# Editing a nanobody against limonene-1,2-epoxide hydrolase

The target, a bacterial limonene-1,2-epoxide hydrolase: MIEIKSPAVEQWFECWNSGNIEDLPIADDFTHTSPFGTIEGKKRYLEIVAKNKQDFLGNTLIVTKQITEGTHVCVQFEQSNKNTGLEMTVCEWYELEGDVIKSIRSFYNIGNAEITG

The starting nanobody: EVQLVESGGGLVQPGGSLTLSCAASGFTSDNLVFAWYRQAPGKKRELVAGISGNGYTRYMDSVKGRFTISRDNAKNSVYLQMNSLRAEDTAVYYCATSEGNLFFFLSEGSFDLWGQGTLVTVSS

Co-folded model of the target and the binder:
């Protein structure tokens, strides 16, 4: 796992790897865009994540590549979950605003993702 | 007030077809994930199909190729086209929704709003 240069992005991965979603370093007007659509607002994002917290148990995110330029960070990581058998490669673009993440665009192949009940 | 109302259930012969509809009232978001679940007598409720806000779909293996989930955001409606019906498809079918666009979560616990169900009976 390579060192993450941005403290906010480092905290993002630390939170997800530990399951501590309350400390996610996101702006009040945070947006998250994935293949499945866009979620707008910190409050809304945290509500959705908390409701689905059971699906995050056992997640391991291992950063394999990072590019940083100005207020933008791009991270490639491997995500796995022993409870669900999930394995996928994810690329995420982070836009920073001070010490928090303003927005994320997430890219991954949904054909390899296993979304389970 | 937000409600889901299923319709389109009924009695059908093996090999027949039905279209189930689920109308959502009070919804204004296209971020919603919808799913159809079913529960046969004496069995646990099981996922049949799910559809994301922007149209990606997943199906249980036993219905793949026979059932098609679709949505019409203008009408706030989701549909399940069921073809080549079998006796084992007999169940009460439920529509469910959630605001989980992150990973297209389809576990039963991910859905906070459920319809009252519509009965599908496949019998000779």
């Amino acid at each position: 796992m390579i060192e993450i240069k941005s403290p906010a992005v480092e905290q993002w991965f630390e939170c997800w790897n530990s399951g501590n979603i309350e400390d996610l370093p996101i702006a009040d007007d945070f947006t998250h865009t994935s293949p499945f659509g866009t979620i707008e607002g910190k409050k809304r994002y945290l509500e959705i994540v908390a409701k689905n917290k059971q699906d995050f148990l056992g997640n391991t995110l291992i950063v394999t590549k990072q590019i940083t330029e100005g207020t933008h960070v791009c991270v490639q990581f491997e995500q796995s979950n022993k409870n669900t058998g999930l394995e996928m490669t994810v690329c995420e673009w982070y836009e920073l605003e001070g010490d928090v993440i303003k927005s994320i665009r997430s890219f991954y192949n949904i054909g390899n993702a296993e979304i389970t009940g | 007030e937000v409600q889901l109302v299923e319709s389109g259930g009924g009695l059908v012969q093996p090999g027949g077809s039905l279209t189930l509809s689920c109308a959502a009232s009070g919804f204004t978001s296209d971020n919603l994930v919808f799913a159809w679940y079913r529960q046969a007598p004496g069995k646990k409720r099981e996922l049949v199909a799910g559809i994301s806000g922007n149209g990606y779909t997943r199906y249980m293996d036993s219905v793949k190729g026979r059932f098609t989930i679709s949505r019409d955001n203008a009408k706030n409606s989701v549909y399940l086209q069921m073809n080549s019906l079998r006796a084992e498809d007999t169940a009460v079918y439920y529509c469910a929704t959630s605001e989980g666009n992150l990973f297209f979560f389809l576990s039963e616990g991910s859905f906070d709003l459920w319809g009252q169900g519509t009965l599908v009976t496949v019998s000779s």

The site combines hydrophobic target residues, including F36, I39, F56 and Y108, with charged ones on helices: R44, K51 and D55. The nanobody's CDR2 loop lies against the target's F36 and I110, CDR1 touches its T38, and CDR3 covers most of the rest. Numbering runs sequentially along each chain, without an antibody scheme.

Every structure and outcome here is computed, with a model judging predicted interfaces in place of any measurement. Each variant is made from, and compared with, the baseline, meaning the best design so far. Edits are always to the binder.

1. Q: What does S52T do in CDR2?
A: It is predicted to be harmful. The binder's S52 rests against the target's F36, and threonine adds a methyl group that may crowd the ring. The variant has no reliable pose to confirm this, and the starting design remains the baseline.

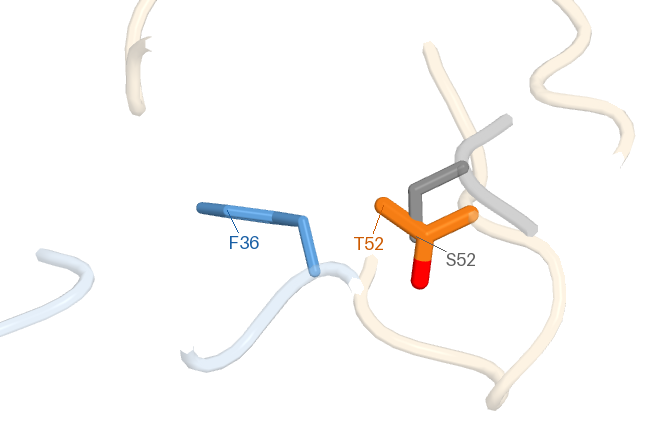
S52T beside the target's F36, with the old side chain gray, the new one orange and the target blue. Only one of the repeated predictions is pictured each time, with dashes for its possible hydrogen bonds; the description keeps to bonds found in a majority of the models.

2. Q: How does R58Y+E99W+D112Q fare?
A: This combination is predicted to be harmful. In the baseline, the binder's R58 hydrogen-bonds to the backbone of target I110, while its E99 and D112 form salt bridges with target R44 and K51. All three charges disappear together and the pose becomes uncertain, so no single loss can be blamed.

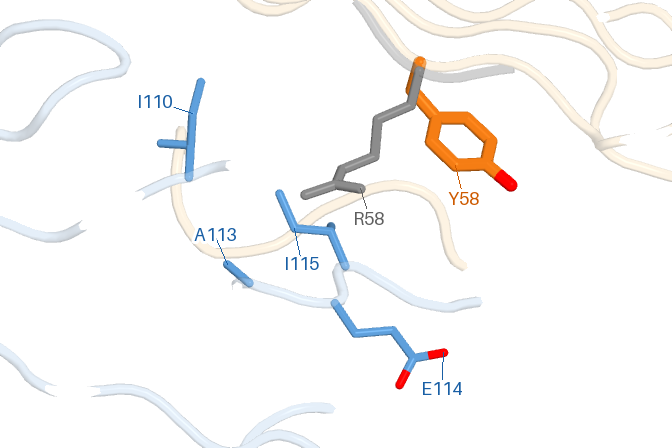
R58Y, laid onto the earlier design's pose, with target I110, A113, E114 and I115.

3. Q: What about S98G+L102F+F103G in CDR3?
A: The edits are predicted to be harmful. The binder's S98 has no steady contact, but its L102 nestles among target H32, I39, Y45 and V49, and its F103 meets target F56, M88 and Y108. Enlarging one hydrophobic side chain while deleting its neighbor plausibly spoils the fit, though the variant cannot be placed with confidence.

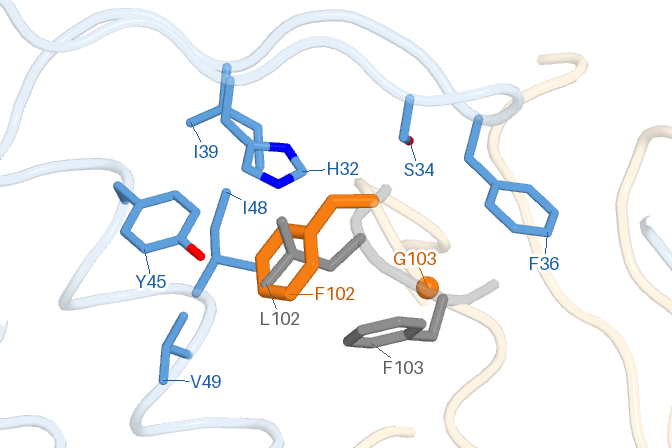
L102F and F103G, with target residues including H32, I39, Y45 and V49.

4. Q: What happens with L102P?
A: It is predicted to be very helpful and becomes the baseline. Proline keeps leucine's packing against target H32 and I39 and its backbone hydrogen bond to target Y108. It gives up target Y45 and V49 and adds a backbone hydrogen bond to target S34. Elsewhere, the binder's S52 and D112 lose some packing. Proline restricts the backbone, so a loop held in a suitable shape may outweigh the lost contacts.

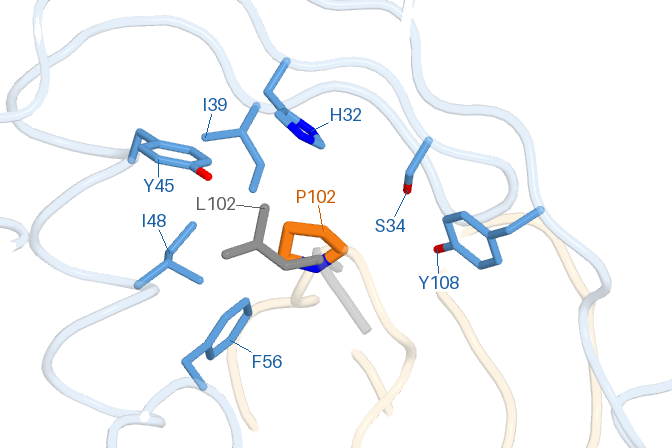
L102P among target residues including H32, S34, I39 and Y108.

5. Q: What comes of G55H+Y56L+N101G?
A: The set is predicted to be very harmful. In the baseline, the binder's G55 backbone bonds to target T116, its Y56 lies against target F36, I110 and I115, and its N101 touches target N52. No dependable pose emerges afterward. Losing the broad tyrosine ring is one possible cause, and changing where the loops have flexible glycines is another.

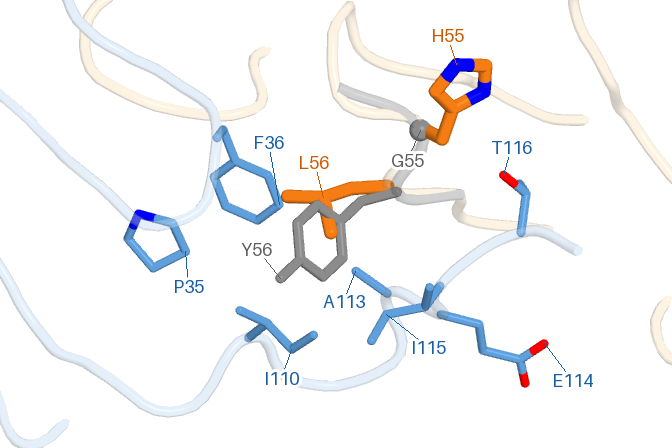
Y56L and G55H, laid onto the earlier design's pose, near target F36, I110, I115 and T116.

6. Q: How does N54G+R58K+F105Y compare?
A: It is predicted to be very harmful. The binder's N54 and R58 normally hydrogen-bond to the target backbone at P35 and I110, and its F105 sits against target D55 and F56. Glycine removes an amide, lysine offers fewer hydrogen-bond donors, and tyrosine adds a hydroxyl. Without a trustworthy pose or separate edits, the cause stays open.

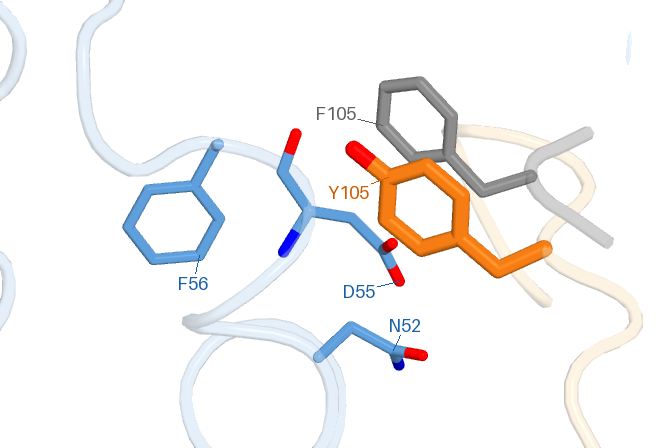
F105Y beside target N52, D55 and F56.

7. Q: What is the effect of G100W+N101H+D112V?
A: Together they are predicted to be very harmful. The binder's G100 only grazes target I39 and I48, its N101 meets target N52, and its D112 pairs with target K51. Valine cannot keep that salt bridge, and the larger rings may disturb the loop, but the new contacts are unresolved.

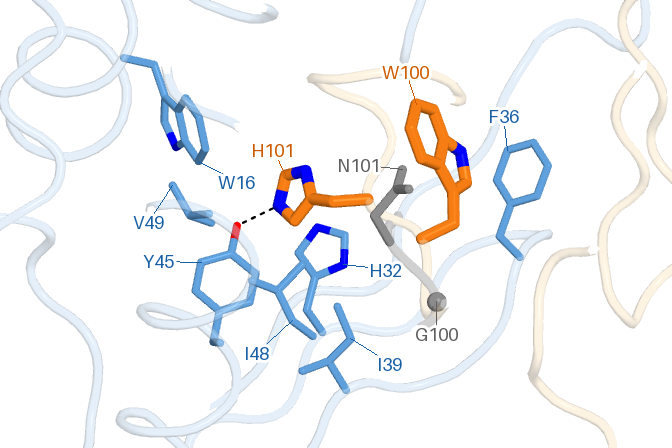
G100W and N101H, with target residues including H32, I39, Y45 and I48.

8. Q: Where does N31I+R58K+F105Y lead?
A: This variant is predicted to be very harmful. The binder's N31 only brushes target F36 and T38, whereas its R58 engages target I110, N112 and A113, and its F105 engages target D55 and F56. The pose is again uncertain. Variant 6 shares R58K+F105Y, which casts suspicion on that pair without isolating either edit.

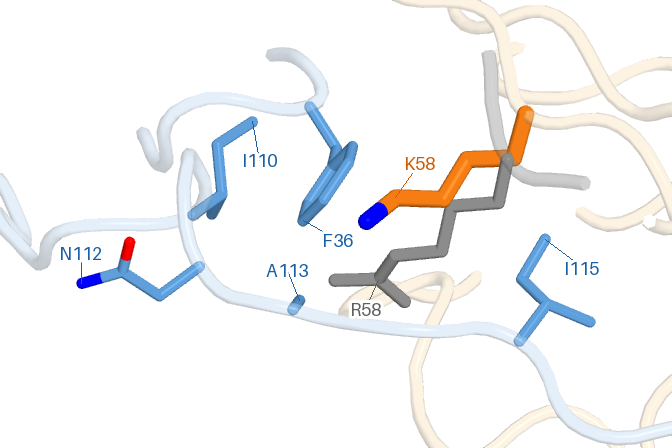
R58K near target F36, I110, N112, A113 and I115.

9. Q: What does S107R do alone?
A: It is predicted to be harmful. The binder's serine hydrogen-bonds to target D55, and arginine replaces that bond with a salt bridge. Opposite charges look like a good match, so the contacts do not explain the result.

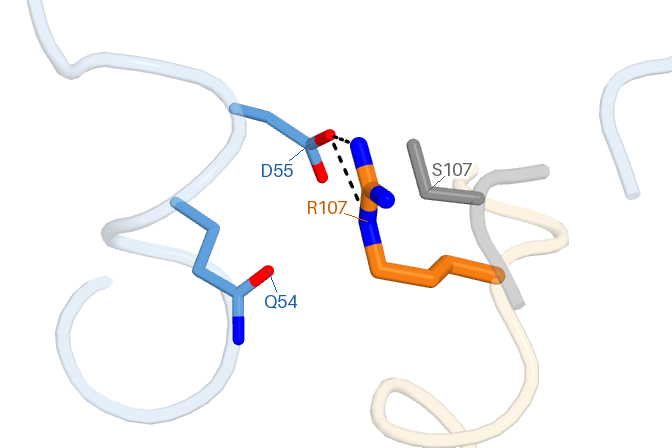
S107R beside target Q54 and D55.

10. Q: How about T57R+R58H+F105W?
A: These edits are predicted to be very harmful. The binder's T57 hydrogen-bonds to the backbone of target E114 and leans on target T116, while its R58 holds the same target loop. Replacing both may disrupt that pairing, and tryptophan may be too bulky beside target D55 and F56. The model settles on no clear pose.

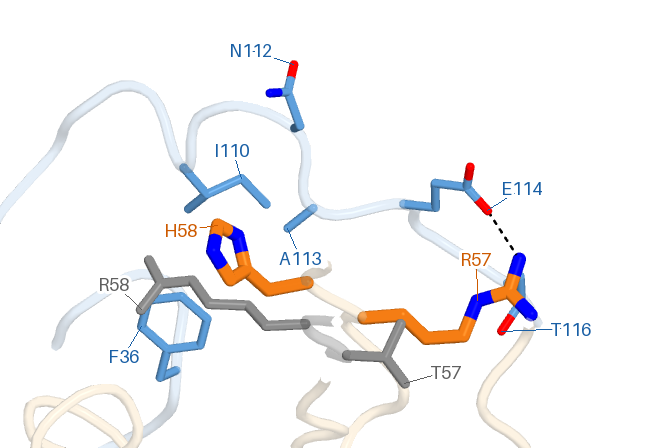
T57R and R58H, with target residues including I110, N112, E114 and T116.

11. Q: What happens with E99Y?
A: The swap is predicted to be very harmful. The binder's glutamate forms a salt bridge with target R44 and lies against target I48, whereas tyrosine only rests on R44. A large ring may suit this spot poorly, giving up both the charge pair and the I48 contact for little in return.

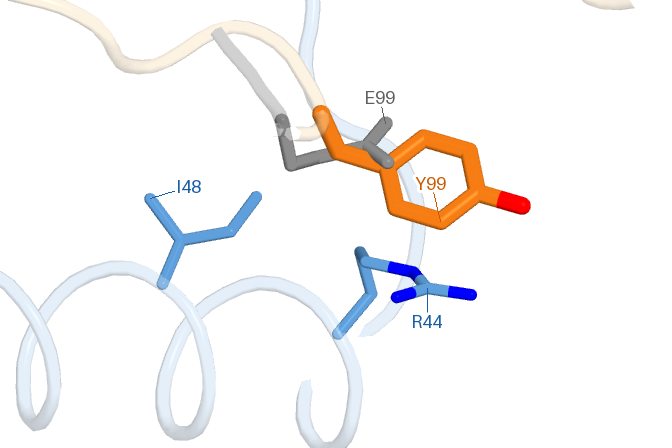
E99Y beside target R44 and I48.

12. Q: How does G100W+F105L+S107R fare?
A: It is predicted to be harmful, although every new side chain gains contacts. Tryptophan presses on target I48, leucine adds target N52 to D55 and F56, and arginine engages target Q54 and forms a salt bridge with D55. The cost may lie elsewhere: the binder's E99 loses its salt bridge, and its P102 loses hold of target H32 and S34.

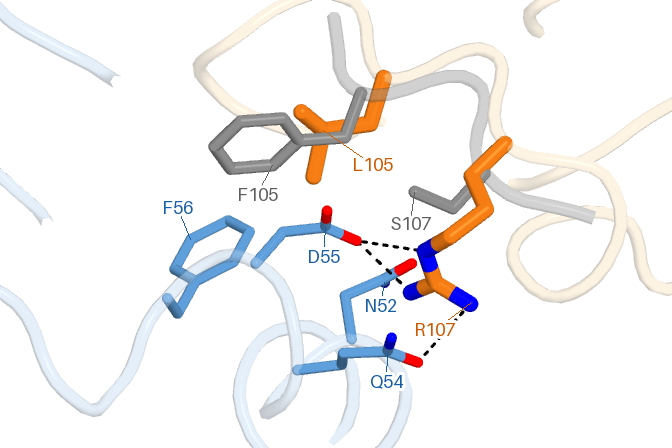
F105L and S107R with target N52, Q54, D55 and F56.

13. Q: What comes of R58K+F105I+S107R?
A: The trio is predicted to be helpful, and all three edits join L102P in the baseline. Lysine drops the old hydrogen bonds and keeps only packing against target A113. Isoleucine stays on target D55 but leaves F56. The binder's R107 forms a salt bridge with target D55 and a hydrogen bond with target Q54, and its S110 gains a backbone hydrogen bond to target K51. S107R alone is predicted to be harmful, so its companions appear to make the difference, though their shares are unknown.

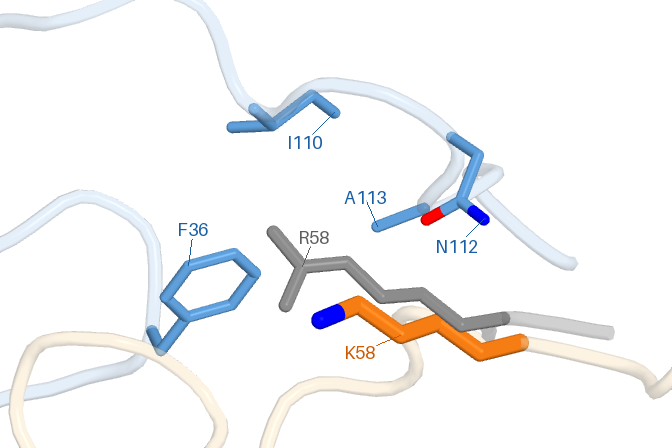
R58K with target F36, I110, N112 and A113.

14. Q: What about E99P+G100P+F103Y?
A: This set is predicted to be helpful and is carried forward whole. The binder's P99 lies against target R44 and I48 without the former salt bridge, and its P100 makes only glancing contact, as glycine does. Its Y103 keeps target F56, leaves target Y108 and hydrogen-bonds to target Q79. The binder's R107 also gains a bond to target N52, while its P102 loses target S34 and I39 and its S110 loses the bond to target K51. The prolines may stiffen CDR3, but this variant cannot apportion credit.

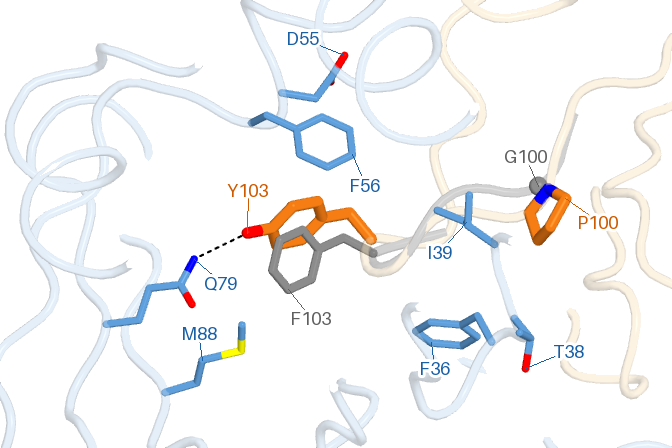
F103Y and G100P, with target residues including F36, I39, F56 and Q79.

15. Q: What does F111M do?
A: It is predicted to be harmless, with no real gain, so the baseline keeps F111. Phenylalanine hardly reaches target K51, while the methionine variant makes a backbone hydrogen bond to it. That bond does not involve the new side chain, which seems to matter little in this swap.

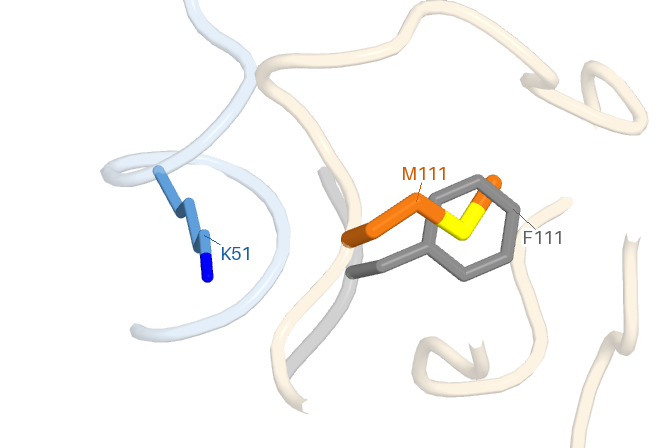
F111M beside target K51.

16. Q: How does G55D+T57E+F111S compare?
A: It is predicted to be very harmful. The binder's G55 and T57 pair backbone to backbone with target T116 and E114. Afterward, its D55 has no steady contact and its E57 merely skims target T116. Serine, like phenylalanine, scarcely touches target K51, and the binder's R107 loses its bond to target N52. The broken backbone pairing is a likely cause, though no edit is isolated.

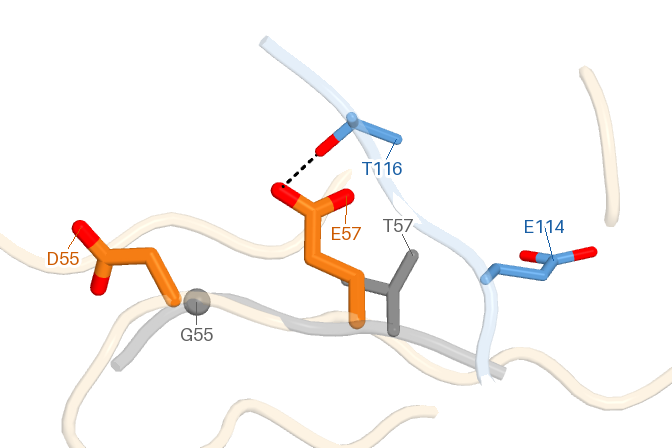
T57E and G55D with target E114 and T116.

17. Q: What is the effect of Y103F?
A: This reversal is predicted to be very harmful. Removing the hydroxyl removes the hydrogen bond to target Q79. Phenylalanine keeps target F56 and regains target M88 and Y108, and the binder's R107 and S110 pick up hydrogen bonds, yet these do not compensate. Because the edit stands alone, it shows that the model favors tyrosine in this baseline, probably for giving target Q79 a polar partner amid hydrophobic surroundings.

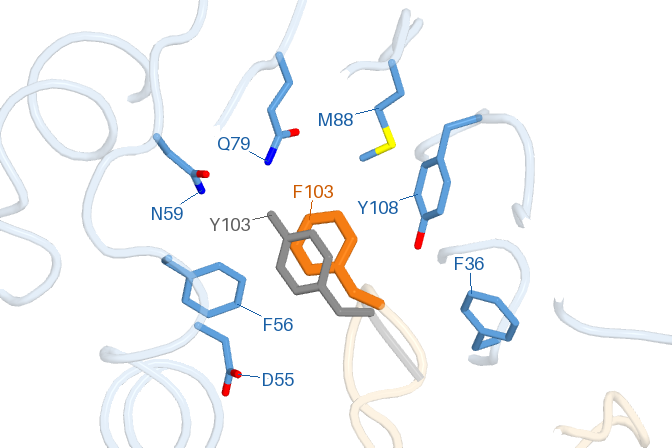
Y103F among target residues including F56, Q79, M88 and Y108.

18. Q: What happens with G55N+R107N+D112W?
A: The combination is predicted to be very harmful. It removes the charges that pair the binder's R107 with target D55 and its D112 with target K51. It also adds a side chain to the glycine that bonds to target T116. Any of these could matter, and no reliable pose distinguishes them.

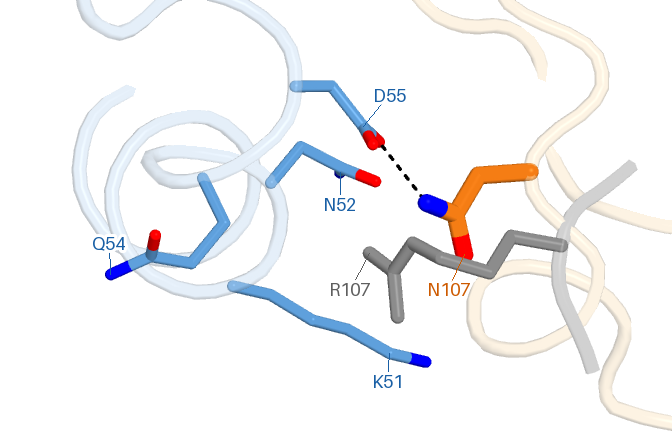
R107N near target K51, N52, Q54 and D55.

The best design overall is variant 14, which carries R58K+E99P+G100P+L102P+F103Y+F105I+S107R. It is predicted to be far better than the start, and its interface is modelled with confidence.

Its sequence: EVQLVESGGGLVQPGGSLTLSCAASGFTSDNLVFAWYRQAPGKKRELVAGISGNGYTKYMDSVKGRFTISRDNAKNSVYLQMNSLRAEDTAVYYCATSPPNPYFILREGSFDLWGQGTLVTVSS

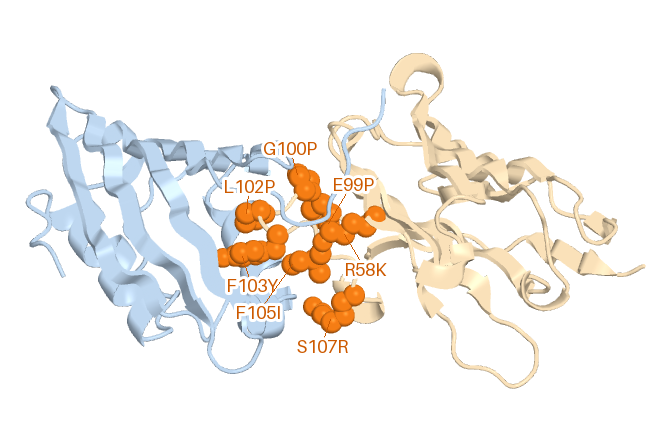
The whole final complex, with the target pale blue, the binder pale orange and side chains that differ from the start as orange spheres.

What does this target want from a binder? In CDR3, the predictions most clearly favor proline at 102, against target H32 and F56 with a backbone bond to target Y108, and tyrosine at 103, reaching target Q79. Single edits support both. The binder's P99, P100, I105 and R107 are favored only as parts of combinations. Its F104 supplies an aromatic ring against target F36 and A113, while its positive R107 and negative D112 complement target D55 and K51.

In CDR2, the predictions favor preserving the fit to the target's loops. That means glycine at 55 and threonine at 57 for backbone pairing with target T116 and E114, asparagine at 54 for the backbone of target P35, and tyrosine at 56 across target F36, I110 and I115. Lysine serves at 58 in the right company.

The predictions argue against threonine at binder position 52, a large aromatic at 99 and removing the hydroxyl at 103. Less directly, since the evidence comes from combined edits, they disfavor replacing the binder's G55, T57 or D112, or putting tryptophan at 100 or a larger aromatic at 105. Extra contacts alone are a poor guide: the favored design joins a proline-rich CDR3 and a well-placed hydroxyl to intact backbone pairing in CDR2.